The surface that this binder covers is a patch of β-sheet with an exposed methionine, bordered by loops rich in arginine, glycine and alanine. It belongs to a carboxypeptidase regulatory-like domain-containing protein from Pirellulaceae. All structures and outcomes here are computed rather than measured, and real binding may differ.

The target sequence is: MHKQGYSFSGLLILTSLLALGCSQGDMPEIGHVSGTVTLDGKPMEGVQVMFEPVDGARSATAMTDAEGKYVLKYNGNTEGTKTGENLVRLISARGATRDDRGRVTDPGKKEAFPPEYNSASTQKVTVEGGENTFDFNVTSK

The starting design, a 64-residue minibinder, is: QDYYKAQNFGIINFGFDPEIQEFFNRVDDNPGGYTRESFIKQFEKLIKKKDPDKLEEFRKEMAQ

Predicted starting complex, target first:
């Protein structure tokens, strides 16, 4: 993606939406990641799965489907995450949804995953080049 | 770099939040309308609105 936030003439506008062709440097080696997420034996929909490479490279994310399945996205064009050790976070919290008048139409959901899979995650996996499957079967207690 | 650090902070601390998602969508749609300072300042307002205790943590994260 584009990360430069400054304004000059209208020419900048023309380049900012499509100027991804200027190289951001080399892409890291990517491994493809998919799997499932359950909590207390139940598949969990709408969970954000985040893989953070431990060397500080860009994180990759996914959202689980109705069957708890996810396919990790590095960016809009590439699936997966940087190979090597990745810290894993599972995030189920969802903020309130509001209508165009600001009224709450869906109060959202509180975080369901325990801290060791979430804000204080200790879950690390090693991602290889090629295809990787990581299932996360978590107990809430 | 700062964009992705802030985005990750939002996901980790607030999950999927429609107001936060809308903010990042607005930045994506008009990146030239933001300086680093204005981007950070506007996101800090959202953090303060949702959980002011997280604001100091965000500032530490962005200082690195």
């Amino acid at each position: 993606m584009h990360k430069q936030g400054y304004s000059f003439s209208g020419l900048l506008i023309l380049t900012s939406l499509l100027a991804l062709g200027c190289s951001q440097g080399d892409m890291p080696e990517i491994g493809h990641v998919s799997g499932t997420v359950t909590l207390d034996g139940k598949p969990m929909e709408g969970v954000q799965v985040m893989f953070e490479p431990v060397d500080g490279a860009r994180s990759a994310t996914a959202m689980t489907d109705a069957e708890g399945k996810y396919v990790l996205k590095y960016n809009g064009n590439t699936e997966g995450t940087k190979t090597g050790e990745n810290l894993v976070r599972l995030i189920s919290a969802r903020g309130a949804t509001r209508d165009d008048r600001g009224r709450v139409t869906d109060p959202g959901k509180k975080e369901a995953f325990p801290p060791e899979y979430n804000s204080a995650s200790t879950q690390k996996v090693t991602v290889e080049g090629g295809e990787n499957t990581f299932d996360f079967n978590v107990t809430s207690k | 770099q700062d964009y992705y650090k802030a985005q990750n902070f939002g996901i980790i601390n607030f999950g999927f939040d429609p107001e936060i998602q809308e903010f990042f969508n607005r930045v994506d749609d008009n990146p030239g309308g933001y300086t680093r300072e204005s981007f950070i300042k506007q996101f800090e307002k959202l953090i303060k609105k949702k959980d002011p205790d997280k604001l100091e943590e965000f500032r530490k994260e962005m200082a690195q």

The binder's first helix sets N8, I11 and I12 against target M50, with I12 also reaching target R89. Binder Y4 rests on target R58, and N8 hydrogen bonds to the adjacent S59. Beyond the helix, binder F16, D17 and P18 follow the target loop from A93 to G95. Each round edits the best design so far, the incumbent, and is judged against it.

## Round 1: F16Y

Binder F16 lies against target R94, and its backbone hydrogen bonds to the backbone of A93 and G95. With F16Y, predicted affinity is essentially unchanged, and the starting design stays. The binder shifts but retains these contacts, as might be expected when the hydrogen bonds do not involve the side chain.

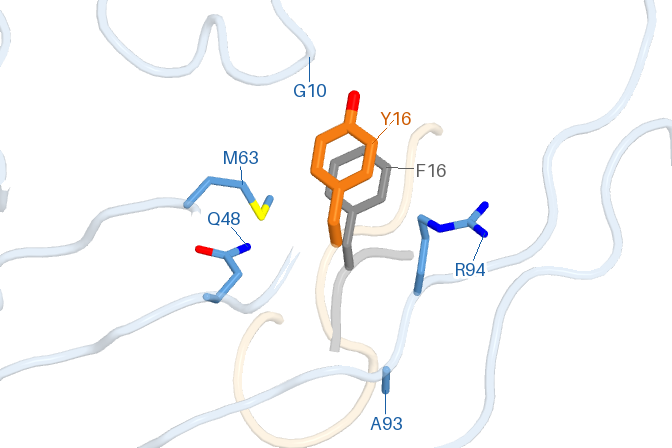
F16Y near target G10, Q48, M63, A93 and R94, with the old side chain gray, the new one orange and target residues blue. Each close-up shows one of several predicted models, with close polar atoms joined by dashes; the description keeps to bonds found in a majority of the models.

## Round 2: D17Y

D17Y puts an aromatic ring in place of the loop aspartate that rests on target G95. Predicted affinity decreases sharply. The binder can no longer be placed reliably, perhaps because this turn needs a short or negatively charged side chain.

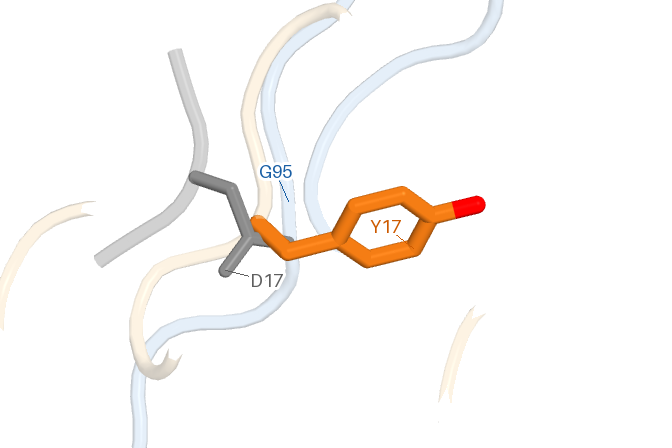
D17Y beside target G95, with the variant overlaid on the incumbent's pose.

## Round 3: F14T

Binder F14, at the end of the first helix, only grazes target A93 and G95. F14T is predicted to diminish binding greatly, and no dependable complex emerges. So little direct contact suggests an indirect cause: the ring may support the binder's own fold, and threonine is a poor helix former.

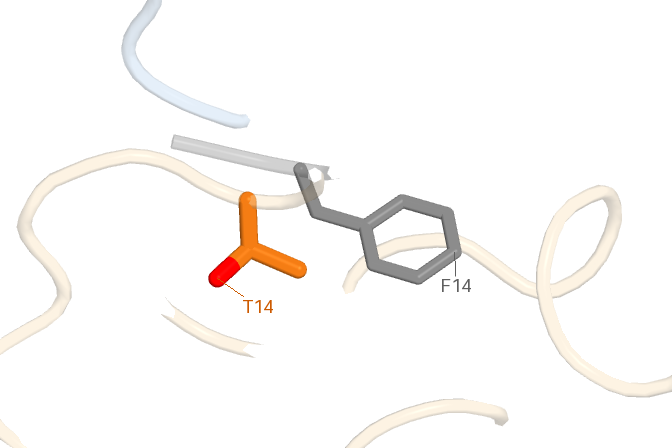
F14T, with no target residue near enough to show.

## Round 4: D17Q

D17Q keeps the residue on target G95 polar, but lengthens it and removes its charge. Predicted affinity falls steeply, and the binding mode becomes uncertain. Aspartate often caps the start of a helix, and both glutamine and tyrosine may be unable to do that for the binder's second helix.

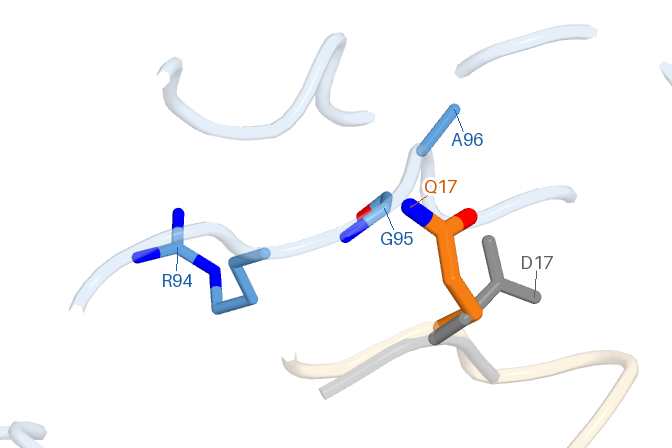
D17Q near target R94, G95 and A96, overlaid on the incumbent's pose.

## Round 5: F16Y+G32Y+K49Y

F16Y returns at the contact with target A93 to G95, joined by G32Y in a loop and K49Y in the third helix, where neither old residue has a lasting target contact. The combination is predicted to boost binding and becomes the incumbent.

In a shifted pose, binder Y49 hydrogen bonds to target R98, Y16 preserves the loop contacts, and Y32 finds no steady partner. The new bond is a plausible explanation, since F16Y alone makes little difference, but K49Y is not tested separately.

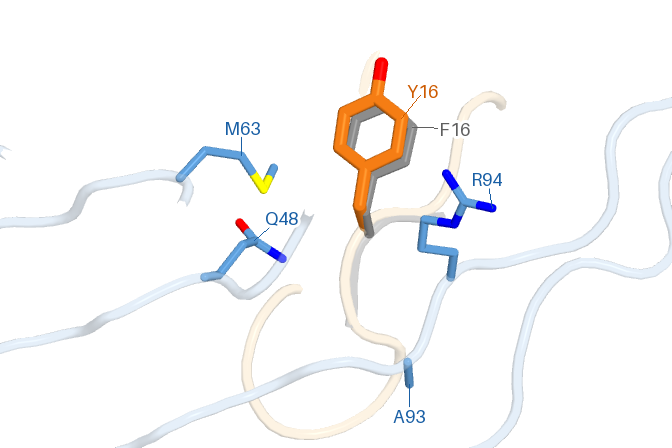
F16Y among target Q48, M63, A93 and R94.

## Round 6: E19M

In the incumbent, E19 of the second helix forms a salt bridge with target R98. E19M decreases predicted affinity. The methionine makes no persistent contact and the binder moves, suggesting that the charge pair helps secure this edge of the interface.

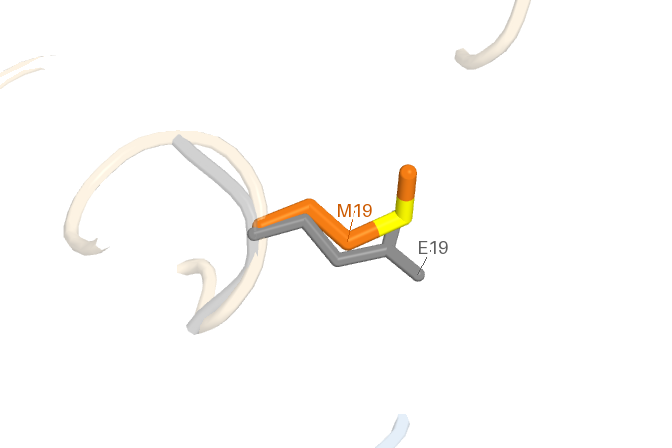
E19M, with the incumbent overlaid on the new pose and no target residue within drawing range.

## Round 7: G15N

G15N adds a side chain just after the first helix, where glycine brushes target Q48, I91 and A93. The predicted loss of binding is large, with no trustworthy pose. Glycine probably permits a backbone turn or a close approach that asparagine cannot match.

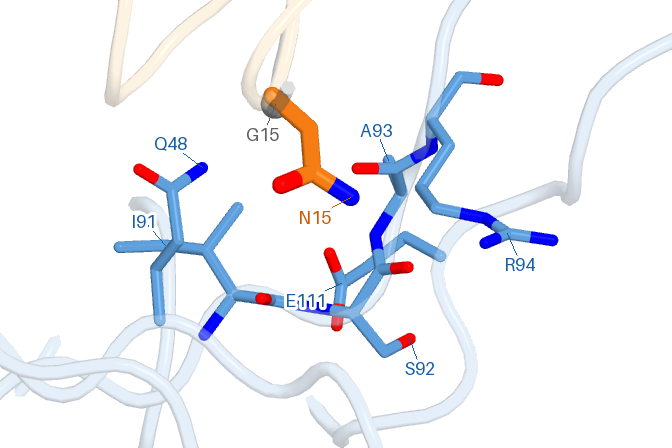
G15N overlaid on the incumbent's pose, near target Q48, I91, S92, A93, R94 and E111.

## Round 8: I11M

Binder I11 sits against target M50 on the sheet. I11M is predicted to diminish binding. The methionine reaches target Q48, T61 and I91 as well as M50, but binder P18 loses its contact with target G95. The wider reach apparently fails to repay the cost of a more flexible side chain and a disturbed loop contact.

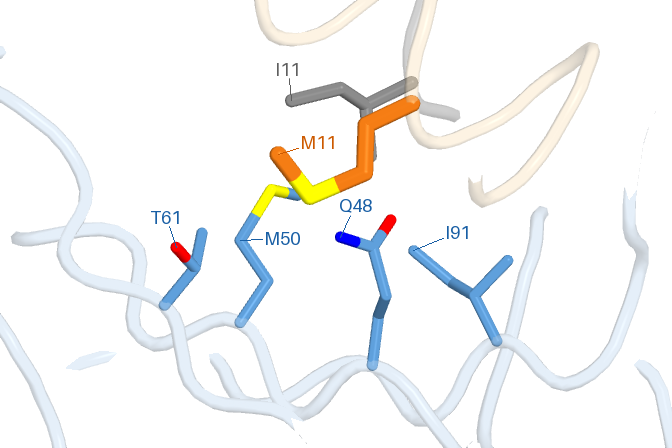
I11M against target Q48, M50, T61 and I91.

## Round 9: Y4W+I12K+D17F

Y4W enlarges a ring that lies on target R58 and hydrogen bonds to it. I12K charges the contact with target M50 and R89, while D17F alters the one with G95. Predicted affinity drops greatly, and no clear docking remains. Lysine near R89 and removal of the aspartate are both suspects, though the effects cannot be separated.

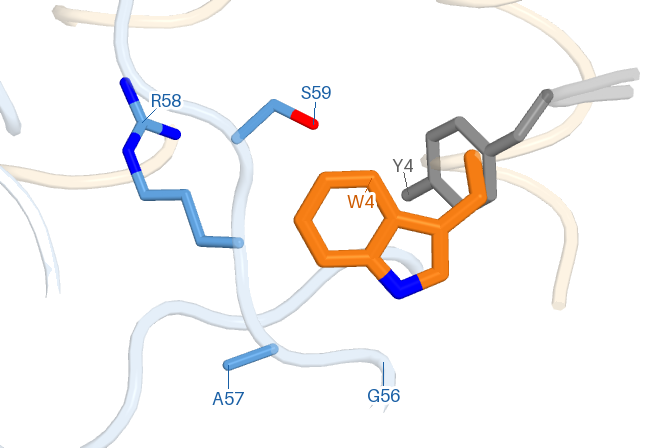
Y4W beside target G56, A57, R58 and S59.

## Round 10: N8S+Y16L+D17S

N8S shortens the residue that touches target M50 and hydrogen bonds to S59, while Y16L and D17S change the segment along target A93 to G95. Together they are predicted to diminish binding severely. The pose is unresolved, possibly because the holds on sheet and loop weaken at once.

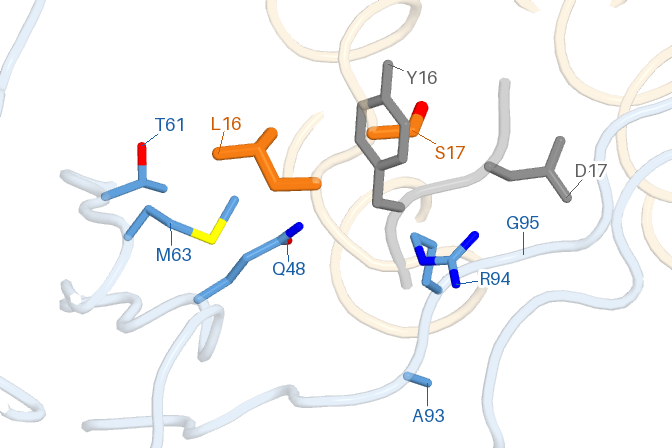
Y16L and D17S near target Q48, T61, M63, A93, R94 and G95.

## Round 11: F14M

F14M substitutes a flexible hydrophobic chain for the ring that skims target A93, R94 and G95. Predicted affinity decreases.

M14 only brushes G95, and the binder resettles. Binder Y4 gains contact with target A57 but loses its hydrogen bond to R58, which now forms a salt bridge with binder D28. Target G95 loses its backbone bond to binder Y16 and its contact with D17. As with threonine, the result suggests that phenylalanine braces the binding loop.

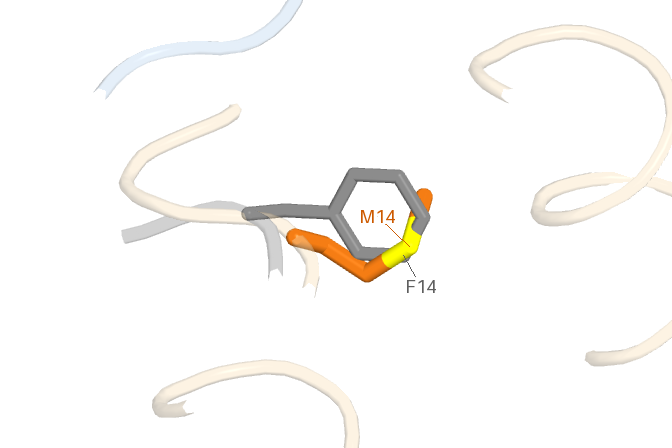
F14M, with the incumbent superimposed on the new pose and no target residue close enough to draw.

## Round 12: Q7R

Binder Q7, in the first helix, has no consistent contact with the target. Q7R is predicted to boost binding greatly, and this variant takes over as incumbent.

R7 lies along target R58, despite their like charges, and hydrogen bonds to the backbone of S59. As the pose adjusts, binder Y3, Y4 and I11 gain contacts with target L20, A57 and T61, respectively. The hydrogen bond from Y4 to R58 disappears, as do the backbone bonds of Y16. Arginines can stack, and that packing, together with the bond to S59, may outweigh both the repulsion and the losses.

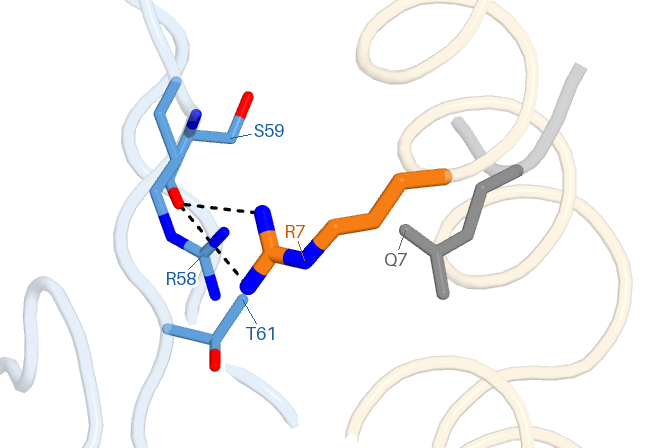
Q7R alongside target R58, S59 and T61.

## Round 13: R7M+I11K+Y49K

R7M removes the arginine at target R58 and S59, and I11K replaces the isoleucine on target Q48, M50 and T61. Y49K takes away a ring that now rests on target R98 and bonds to its backbone. A large decrease in predicted affinity follows, with no credible placement. Lost hydrogen bonds and a partly buried charge could each contribute.

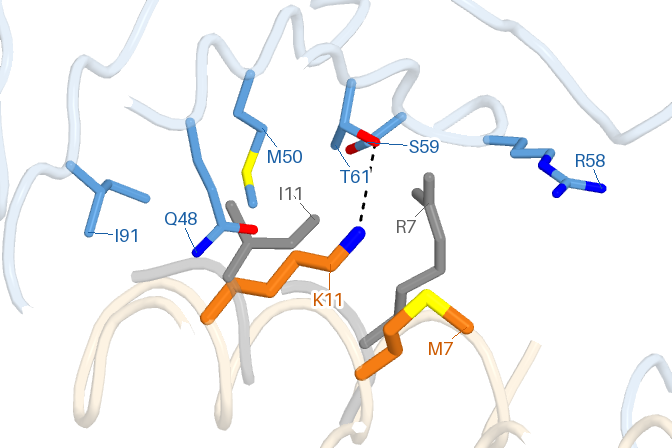
I11K and R7M near target Q48, M50, R58, S59, T61 and I91.

## Round 14: R7M+I11Y+Y16P

R7M again alters the contact with target R58 and S59, this time with I11Y over the sheet and Y16P at a residue now leaning on target M63. Predicted binding is far weaker, and the complex is ill defined. Beyond the loss of arginine, tyrosine may crowd the sheet and proline may distort the loop.

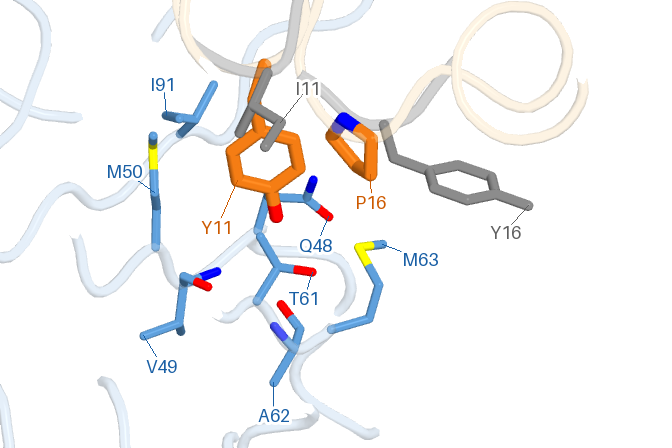
I11Y and Y16P overlaid on the incumbent's pose, near target Q48, M50, T61, M63 and I91.

## Round 15: N8S+I11V+G15I

N8S and I11V trim side chains that cover target M50, while G15I adds bulk where glycine lightly meets target Q48, I91 and A93. The set is predicted to diminish binding sharply, leaving no reliable orientation. Given round 7, losing the glycine could be enough, but the trimming may also matter.

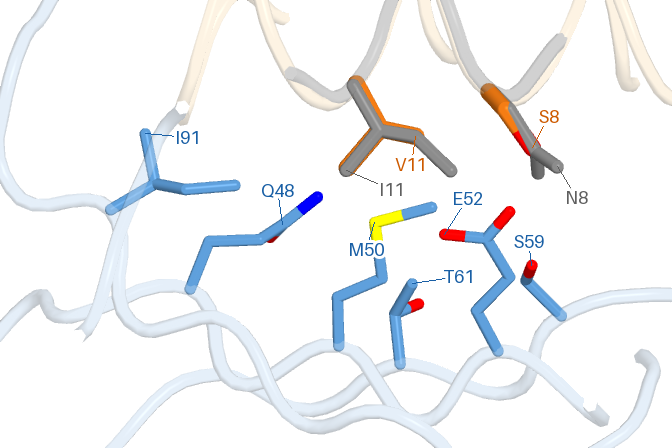
I11V and N8S overlaid on the incumbent's pose, near target Q48, M50, E52, S59, T61 and I91.

## Round 16: I12M

Binder I12 nestles against target M50 and R89. With I12M, predicted affinity decreases greatly. Methionine keeps those partners and adds target I91 and N118 in a shifted pose, so the contacts alone do not explain the loss. As at position 11, the compact, branched isoleucine may seat the helix better.

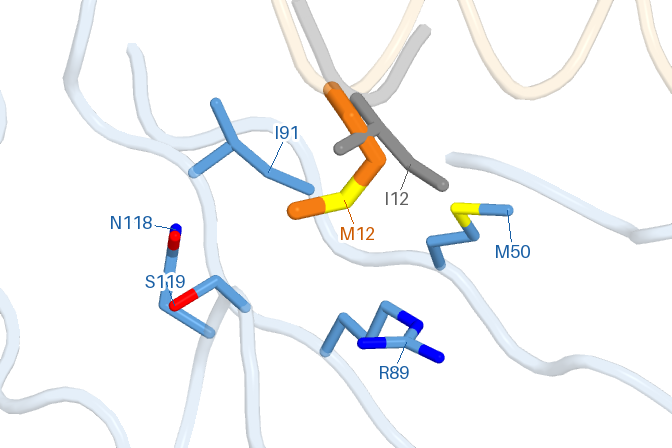
I12M among target M50, R89, I91, N118 and S119.

## Round 17: N25D

N25D adds a negative charge to the second helix, at a residue with no regular target contact. Predicted affinity increases, and the edit is carried forward. D25 has no steady partner either, so direct contacts offer no explanation. Longer-range attraction to the target's arginines is one possibility.

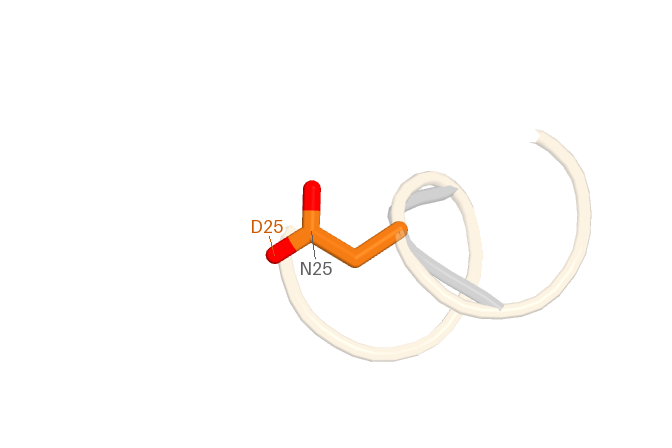
N25D, with the earlier binder overlaid on the new pose and no target residue near enough to appear.

## Round 18: Y3F+Y4E+D17Y

Y3F changes a residue at the fringe of target R58, Y4E replaces the ring on target A57 and R58, and D17Y replaces the aspartate on target G95. The combination is predicted to diminish binding greatly.

Binder E4 lies against R58 and forms a salt bridge with it, while F3 has no stable contact. Y17 only grazes target T97, and binder K50 now meets G95. D17Y, damaging alone in round 2, is a likely cause, so the value of the new salt bridge remains unknown.

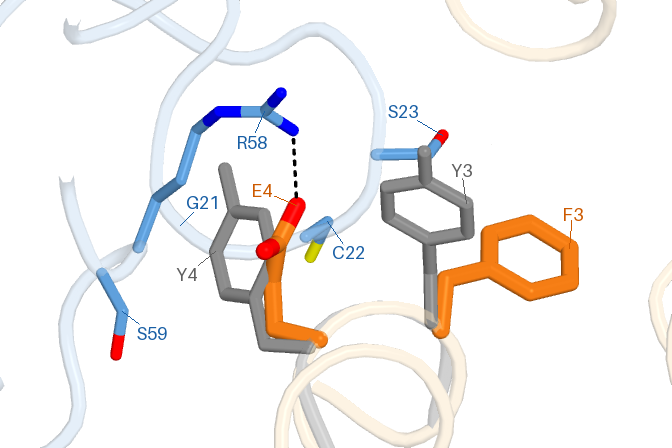
Y4E and Y3F near target G21, C22, S23, R58 and S59, with the incumbent overlaid on the new pose.

## What the surface favors

The best design is the incumbent from round 17, Q7R+F16Y+N25D+G32Y+K49Y. Its interface is modelled with confidence, and it is predicted to bind far better than the start.

Its sequence is: QDYYKARNFGIINFGYDPEIQEFFDRVDDNPYGYTRESFIKQFEKLIKYKDPDKLEEFRKEMAQ

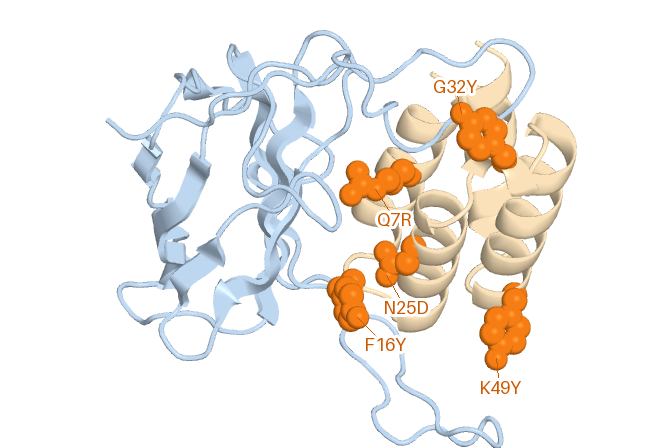
The final complex, with the target pale blue, the binder pale orange and side chains that differ from the start as orange spheres.

The predictions favor a helix that covers target M50 with asparagine at binder position 8 and isoleucines at 11 and 12. The target loop around R58 suits side chains that lie along it or hydrogen bond to it: binder Y4 on A57 and R58, R7 on R58 and the S59 backbone, and N8 on S59. Binder D28 and E19 supply acidic partners for target R58 and R98, respectively, and Y49 adds a hydrogen bond to R98.

Along target A93 to A96, the favored shape appears to rest on binder F14, G15 and D17. Binder Y16 pairs its backbone with this loop and leans on target M63, while P18 covers G95 and A96. The predictions argue against replacing F14, G15 or D17, however modest their contacts look, against removing the charge of E19, and against methionine at 11 or 12, where touching more of the target comes with weaker predicted binding.